# Changing a minibinder against a NUDIX domain-containing protein

The target was a NUDIX domain-containing protein from Bacillota.

Target sequence: MYMGYIMDLRKVVGHRTLLMPCAGAIIGDGKGNILLQLRKDDNTWATHGGSIEIDERVEDAMIREIKEEIGLRVLEYKLLNIYSGPDNHNIYPNGDEVSCIDIVYYCHRFEGEIVLQEDEVLDVQWFNKDNLPCNIGRNTRRWLDDYFDMLGII

Starting binder: SAAGKEFRLSRHYSYSADDLREIVAEAERGELSPRQRRAILNAAGKLRRLFKKMGDEDLFERLMRALEQ

Computed backbone of the complex, before any changes:
């Protein structure tokens, strides 16, 4: 399904750099274990989330994306950090450029059964800081480092 | 469907088959910026899979050949 105003806007502005606000969360047990998803599009392990839609509350985007991608209902969450700036600049093979603004929460209370969005998610597994996969997204690794630091598990 | 099939470039981006063909056309016309060229090389494994999904691995090989020039 087509999603997001960014792809609509591309039809008008072409390749110009756009700000792209995204929301997501680290799902964990509060003890250092975290749930990651294996992404179909690049075969890397990552946290959960996606683009914020027009007029959507940031927290609602995070909740919606987690439900869509892995079937879980978020019950409680807290803000971890907001990531932006030149390190969040991305260039795609077709020449499109974005400057991402990532609002990242963490969530220790959730419910439901894991149901994968098979068009986008290949697998979901629990990890901890001592067994993180080698094919992990760079942003995911940065966010997990901050999360583990916040928990005092470094 | 093949007509409306999406080919994901990243978590937030997907393109049609025509979009993928245009990347190759730009490369063959010498119209890629240095930054775009680097982005294609960095994503070569993903692009190979997308062109295979599209049924046109030969087009991927044309892209790589154009980048060598």
């Amino acid at each position: 399904m087509y999603m997001g105003y960014i792809m609509d806007l591309r039809k008008v502005v072409g390749h110009r750099t756009l700000l792209m606000p995204c929301a997501g969360a680290i799902i964990g047990d509060g003890k250092g274990n975290i749930l990651l998803q294996l992404r179909k599009d690049d075969n890397t392990w990552a946290t959960h989330g996606g683009s914020i839609e027009i007029d959507e509350r940031v927290e609602d985007a995070m909740i919606r994306e987690i439900k869509e991608e892995i079937g879980l209902r978020v019950l409680e969450y807290k803000l971890l950090n907001i990531y932006s700036g030149p390190d969040n600049h991305n260039i795609y093979p077709n020449g499109d450029e974005v400057s991402c603004i990532d609002i990242v929460y963490y969530c220790h209370r959730f419910e439901g059964e894991i149901v994968l969005q098979e068009d986008e998610v290949l697998d979901v597994q629990w990890f901890n800081k001592d067994n993180l996969p080698c094919n992990i997204g760079r942003n995911t690794r940065r966010w997990l480092d901050d999360y583990f630091d916040m928990l005092g598990i470094i | 469907s093949a007509a409306g099939k999406e080919f994901r470039l990243s978590r937030h981006y997907s393109y049609s088959a025509d979009d993928l063909r245009e990347i190759v056309a730009e490369a063959e016309r010498g119209e890629l910026s240095p930054r775009q060229r680097r982005a294609i090389l960095n994503a070569a494994g993903k692009l190979r899979r997308l062109f295979k999904k599209m049924g046109d691995e030969d087009l991927f090989e044309r892209l790589m050949r154009a980048l060598e020039q």

Every structure and binding effect here was computed rather than measured, so take each as a prediction.

## R8->K/L9->P/I23->V

In the starting binder, our first parent, R8 formed a salt bridge with target E120, L9 had no steady contact, and I23 lay against target P93 and N94. The predicted consequence of changing all three was roughly preserved binding, and the parent stayed.

The pose shifted: K8 paired with target E68, V23 kept only target N94, and binder D19 gained a hydrogen bond to that asparagine. Binder R11 lost its hydrogen bonds to target D41, T47 and G49, so gains and losses may have cancelled.

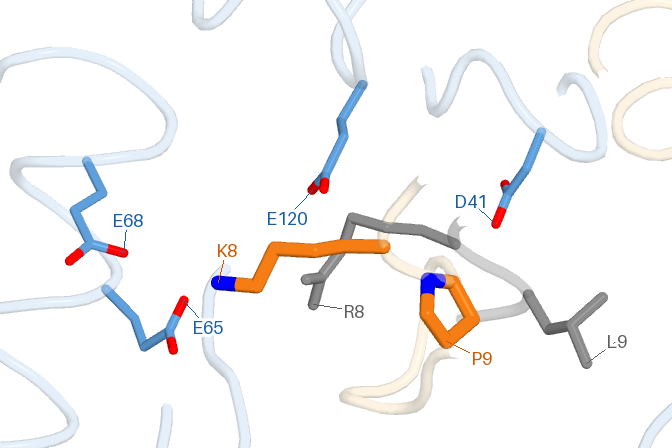
R8->K/L9->P near target D41, E65, E68 and E120, with the parent laid onto the new pose, old side chains gray, new ones orange and target residues blue. Only one of the repeated predictions is pictured each time, with dashes for its possible hydrogen bonds; the text counts only contacts that most of the models share.

## Q36->R/I40->L

On the binder's second helix, Q36 hydrogen-bonded to the backbone of target P93 and N94, and I40 touched that proline. Grafting these changes onto the parent loosened its predicted grip.

No reliable pose emerged. Perhaps arginine was too long to reproduce glutamine's bonds, though the leucine could also have been responsible.

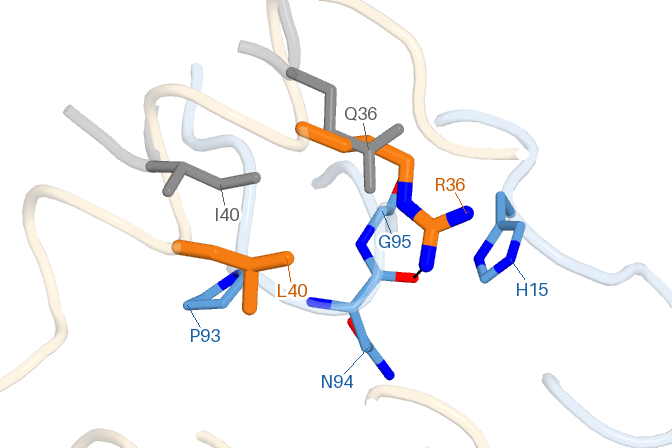
Q36->R/I40->L with target H15, P93, N94 and G95.

## S10->Y/Y13->W/K46->R

Binder S10 hydrogen-bonded to target Y92, and binder K46 touched target D42. On the binder's second strand, Y13 nestled among target I6, M7, Y92, D96 and V98 and hydrogen-bonded to target R10. The predicted effect on binding was negative.

The new contacts were uncertain. Two larger side chains may have crowded target Y92, and tryptophan lacks tyrosine's hydroxyl.

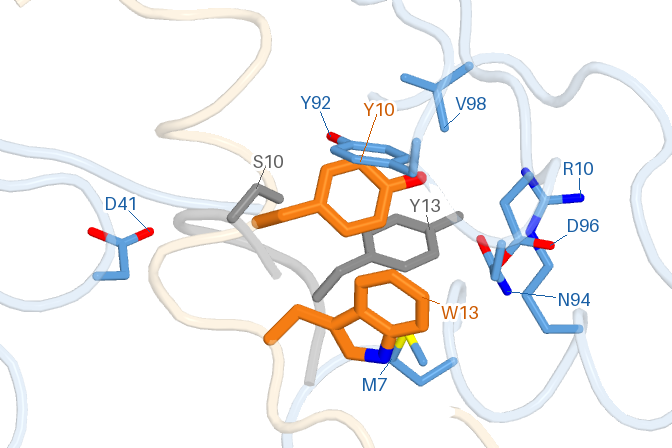
Y13->W/S10->Y laid onto the parent's pose, near target M7, R10, Y92 and D96.

## L9->A/S10->A/R35->K/K46->L

Binder L9 had no steady partner, while S10 and K46 met target Y92 and D42. Binder R35 hydrogen-bonded to target H89, lay against target I91 and paired with target E97. So, this variant versus the parent: the variant was predicted to bind more weakly.

It could not be placed with confidence. Losing a hydroxyl, a guanidinium and an amine plausibly cost polar contacts.

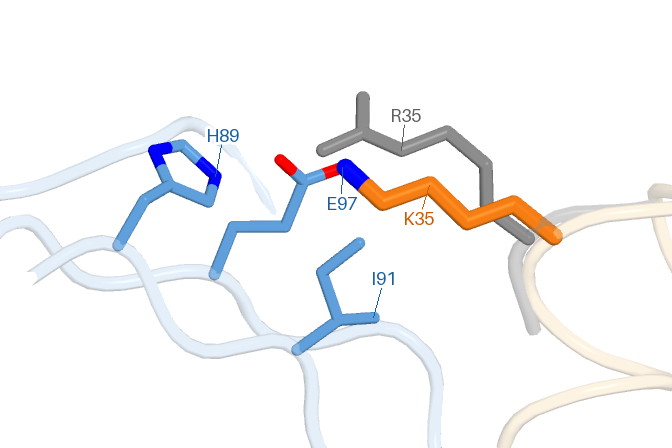
R35->K laid onto the parent's pose, beside target H89, I91 and E97.

## R11->M/R35->K/I40->M

In the loop between the binder's strands, R11 formed a salt bridge with target E69 and hydrogen bonds with target Q37, D41, T47 and G49. Binder R35 paired with target E97, and I40 touched target P93. The computed consequence was weakened binding.

The pose was unresolved. Methionine cannot replace arginine's charge or side-chain hydrogen bonds, which made R11->M a suspect, though it was not tested alone.

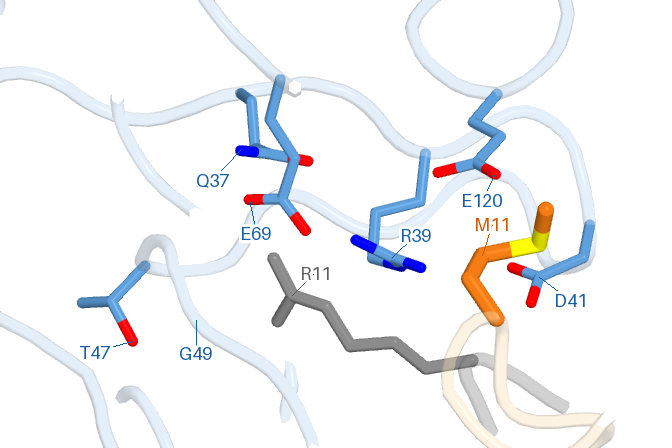
R11->M among target Q37, R39, T47, G49 and E69.

## E6->S/Y13->R

Binder E6 only grazed target M1 and Y2, whereas Y13 filled the largely nonpolar patch around target M7 and Y92. With these changes grafted on, the parent's modelled grip loosened.

No dependable contacts could be read. The likelier cost was putting a charge where a ring had packed, near the positive target R10.

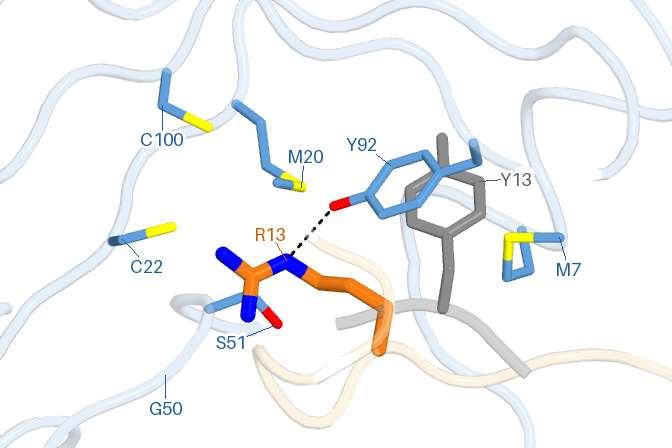
Y13->R with target M7, M20, C22 and Y92.

## R8->N/Y15->Q/I23->G/A43->L

Binder R8 paired with target E120, Y15 hydrogen-bonded to target N94, I23 touched target P93 and N94, and A43 brushed that proline. The effect on computed binding was negative.

The variant's placement stayed doubtful. It may have suffered from losing a salt bridge and packing together, or from glycine destabilizing the first helix.

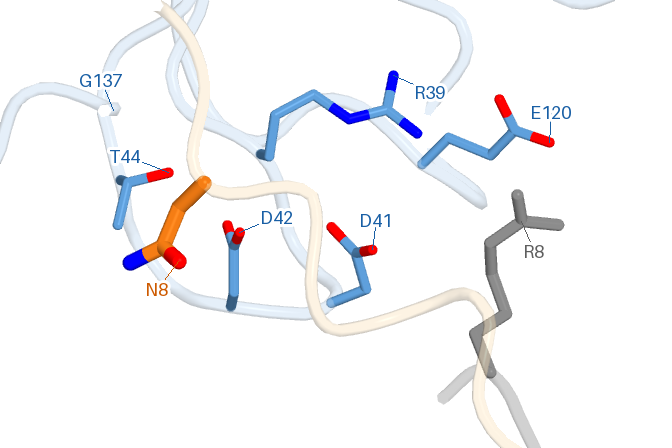
R8->N laid onto the parent's pose, near target R39, D41, D42 and E120.

## H12->I/Q36->Y/K46->H

The binder's loop residue H12 rested on target M20, C22 and G50, Q36 bonded to the target backbone at P93 and N94, and K46 met target D42. Set against the parent, this variant was expected to bind more weakly.

Without a trustworthy pose, we can only guess that tyrosine fitted glutamine's site poorly, or that isoleucine could not stand in for a flat ring.

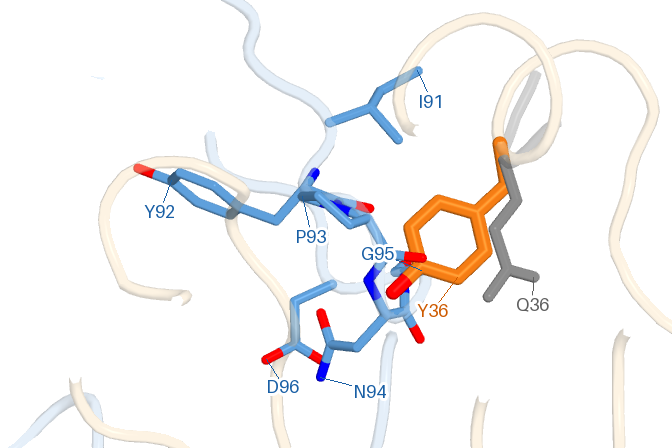
Q36->Y laid onto the parent's pose, beside target residues I91 through D96.

## E6->K/R11->K/A39->V/A43->K

Binder E6 and A43 hardly reached the target, R11 held the polar network around target E69, and A39 sat against target I91 and Y92. The predicted consequence was approximately preserved binding, and the parent was kept.

Lysine may have sufficed at binder position 11 by retaining the charge, but an uncertain pose left that tentative.

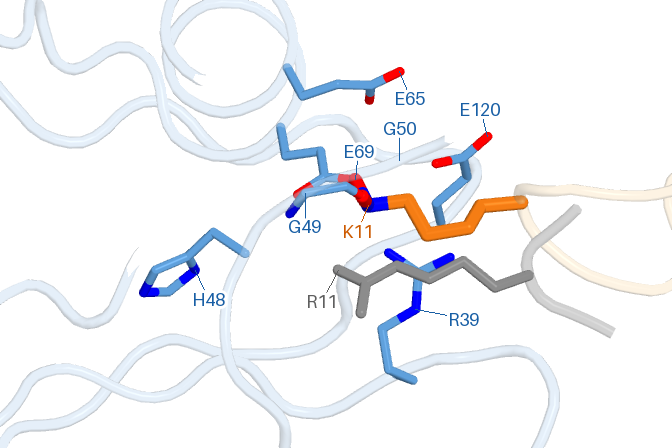
R11->K among target R39, G49, E65, E69 and E120.

## Y15->H/R35->M

Binder Y15 packed against and hydrogen-bonded to target N94, while R35 engaged target H89, I91 and E97. Grafting in this pair loosened the predicted grip.

The modelling gave no firm arrangement. Methionine could not keep the salt bridge, and histidine may have fallen short of target N94.

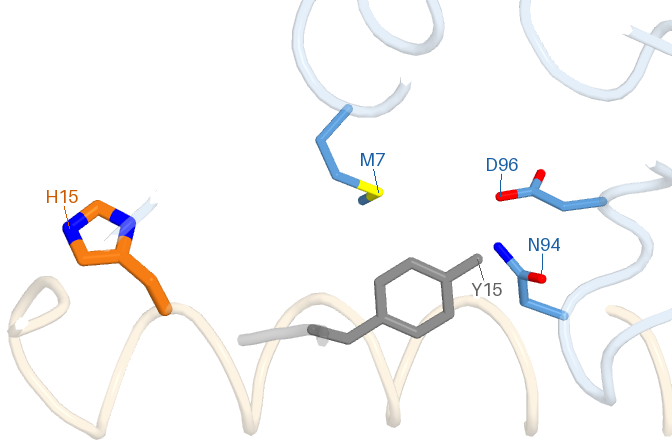
Y15->H laid onto the parent's pose, near target M7, N94 and D96.

## R29->A/R38->Q

Binder R29 and R38, on the first and second helices, had no lasting contact with the target. The predicted effect on binding was about neutral, so the parent remained.

Neither replacement found a partner, suggesting that these positions mattered little to the interface.

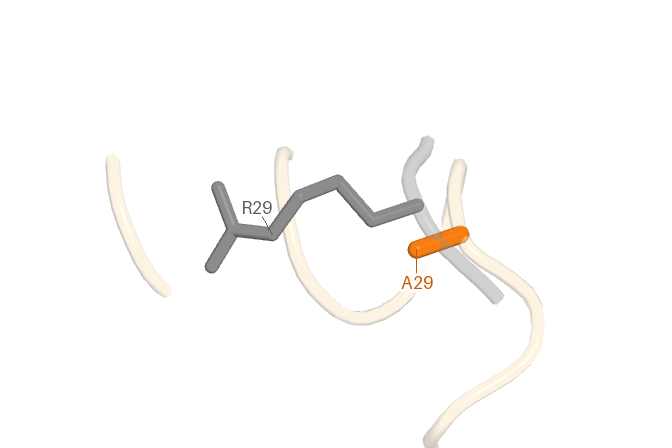
R29->A, with no target residue near enough to draw.

## L9->N/I23->S/Q36->H

Binder L9 lacked a steady contact, but I23 and Q36 both met the target loop around P93 and N94. So, variant versus parent: the variant bound more weakly in the prediction.

Its contacts could not be assigned. Serine offers less nonpolar surface than isoleucine, and histidine may have missed glutamine's bonds to the target backbone.

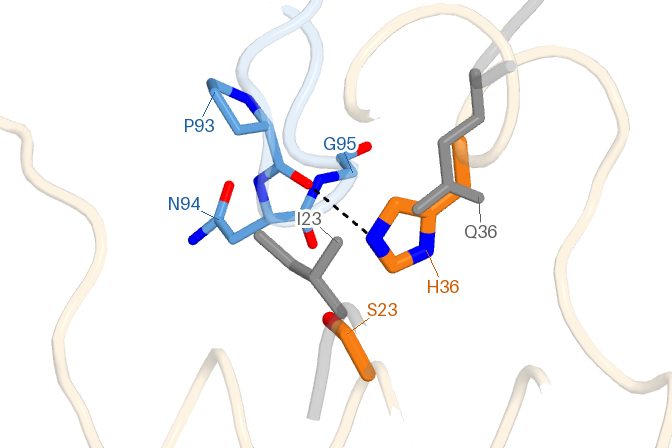
Q36->H/I23->S beside target P93, N94 and G95.

## S10->D/H12->F/R35->K/K46->I

Binder S10 bonded to target Y92, H12 lay on target M20, C22 and G50, R35 paired with target E97, and K46 touched target D42. The modelled consequence was weakened binding.

No convincing pose was found. Isoleucine removed a positive charge beside an acidic target residue, a possible cost, but any of the four changes could have contributed.

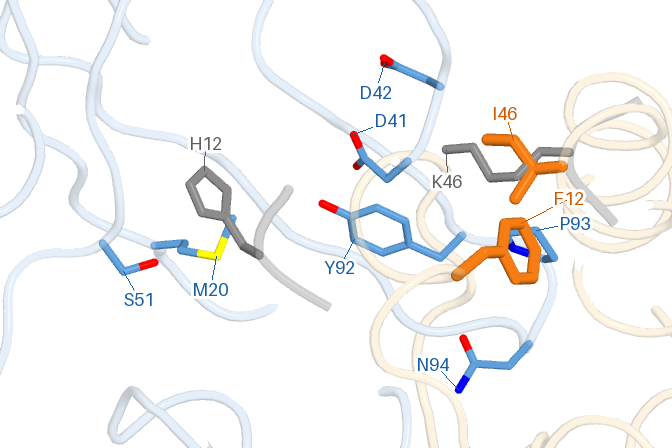
K46->I/H12->F laid onto the parent's pose, near target M20, D41, D42 and S51.

## E6->S/R8->M/R11->N/Y15->P

Binder E6 was peripheral, R8 and R11 formed salt bridges with target E120 and E69, and Y15 bonded to target N94. Grafting these four changes onto the parent loosened its computed grip.

The geometry remained unclear. Neither salt bridge could survive, and proline may have distorted the binder's second strand.

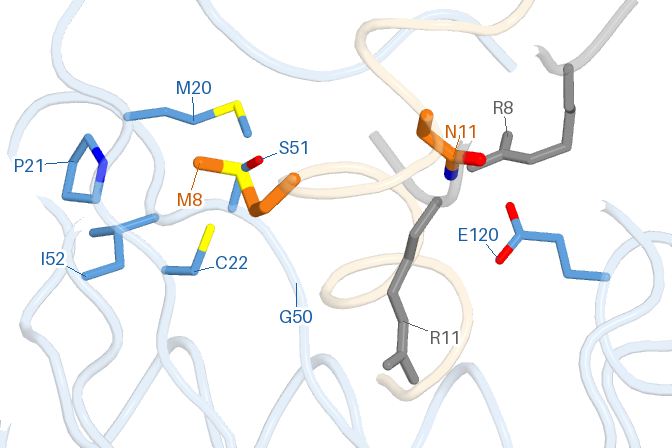
R11->N/R8->M laid onto the parent's pose, near target M20, C22, G50 and E120.

## S10->D/K46->R

Binder S10, on the first strand, hydrogen-bonded to target Y92, and K46, on the second helix, touched target D42. The predicted effect on binding was strongly positive, and this variant became the parent.

D10 kept the hydrogen bond and also packed against target Y92, while R46 reached both target D41 and D42. Binder R8 no longer sat near the like-charged target R39. A carboxylate accepts hydrogen bonds well, and arginine's broad positive group probably suited the adjacent aspartates. Each change had appeared in a variant predicted to be weaker, so companion changes evidently mattered, and neither was tested alone.

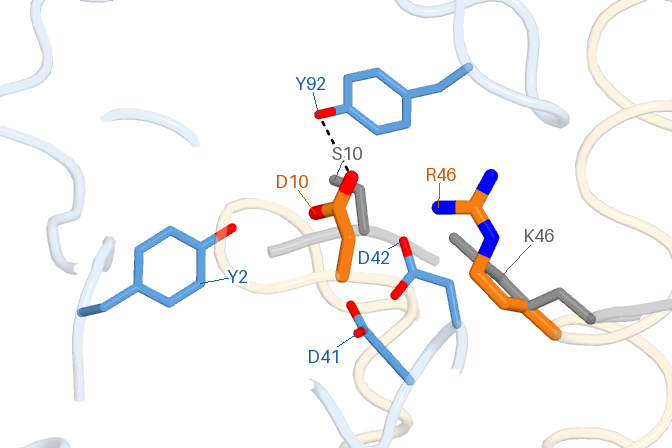
S10->D/K46->R with target Y2, D41, D42 and Y92.

## E6->R/L9->F/I40->V

In this parent, E6 grazed target M1, L9 now lay against target Y92 and P93, and I40 touched that proline. So, variant versus parent: the variant was predicted to bind more tightly, and it was carried forward.

R6 packed against target M3, while F9 and V40 kept their predecessors' partners. Binder Y13 lost contact with target I6, as did binder A39 with target Y92. Phenylalanine may have fitted the tyrosine and proline rings better, but the credit could not be divided.

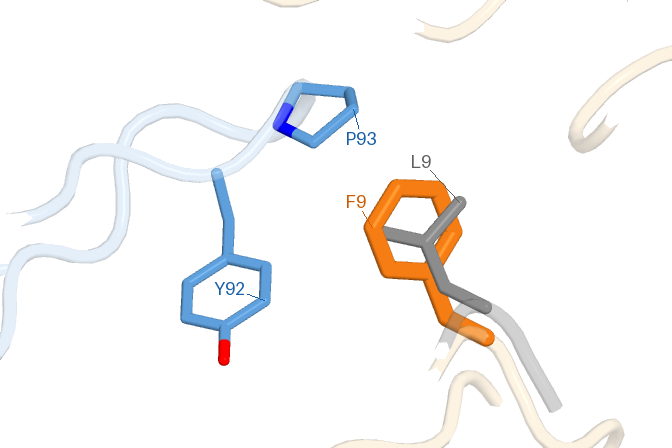
L9->F beside target Y92 and P93.

## E22->R/A43->N/M54->I/R65->A

On the binder's helices, E22, M54 and R65 had no steady target contact, and A43 only brushed target P93. The predicted consequence was strengthened binding, and the variant replaced the parent.

The new residues touched the target no more than the old ones had. Elsewhere, binder A39 gained packing against target P93, as did binder R46 against target D42, while binder R49 lost a hydrogen bond to the backbone of target D41. These contacts did not clearly explain the gain.

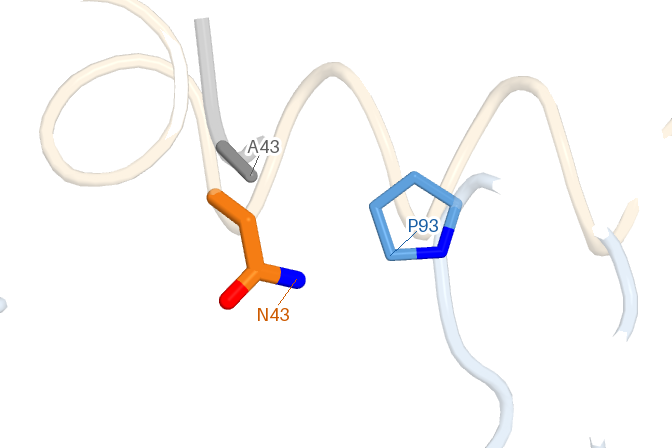
A43->N beside target P93.

## What this target wanted from a binder

That last variant was the best overall, predicted to bind far better than the start. It carried E6->R/L9->F/S10->D/E22->R/I40->V/A43->N/K46->R/M54->I/R65->A.

Final binder: SAAGKRFRFDRHYSYSADDLRRIVAEAERGELSPRQRRAVLNNAGRLRRLFKKIGDEDLFERLMAALEQ

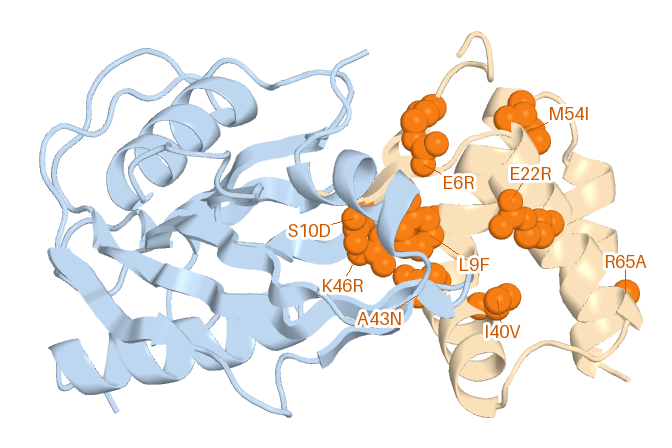
The whole final complex, with the target pale blue, the binder pale orange and side chains that differ from the start as orange spheres.

The predictions favored a binder that enclosed the target's Y92 to G95 stretch. Binder F9, I23, A39, V40 and L47 supplied nonpolar surface around target P93. Hydrogen bonds came from binder D10 to target Y92, from binder Y15 to target N94, and from binder Q36 to the target backbone. Two more binder rings packed nearby, H12 against target M20 and C22, and Y13 against target M7 and Y92.

They also favored positive side chains facing the target's acids: binder R8 at target E120, R11 at target E69, R35 at target E97, and R46 at target D41 and D42. Lysine appeared tolerable at binder positions 8 and 11, whereas every variant that replaced R35 fared worse.

The predictions argued against neutralizing those charges, replacing binder H12, Y13, Y15 or Q36, or shrinking I23 to glycine or serine. Because the changes always came in groups, and the weaker variants lacked reliable poses, each of these preferences remained an inference.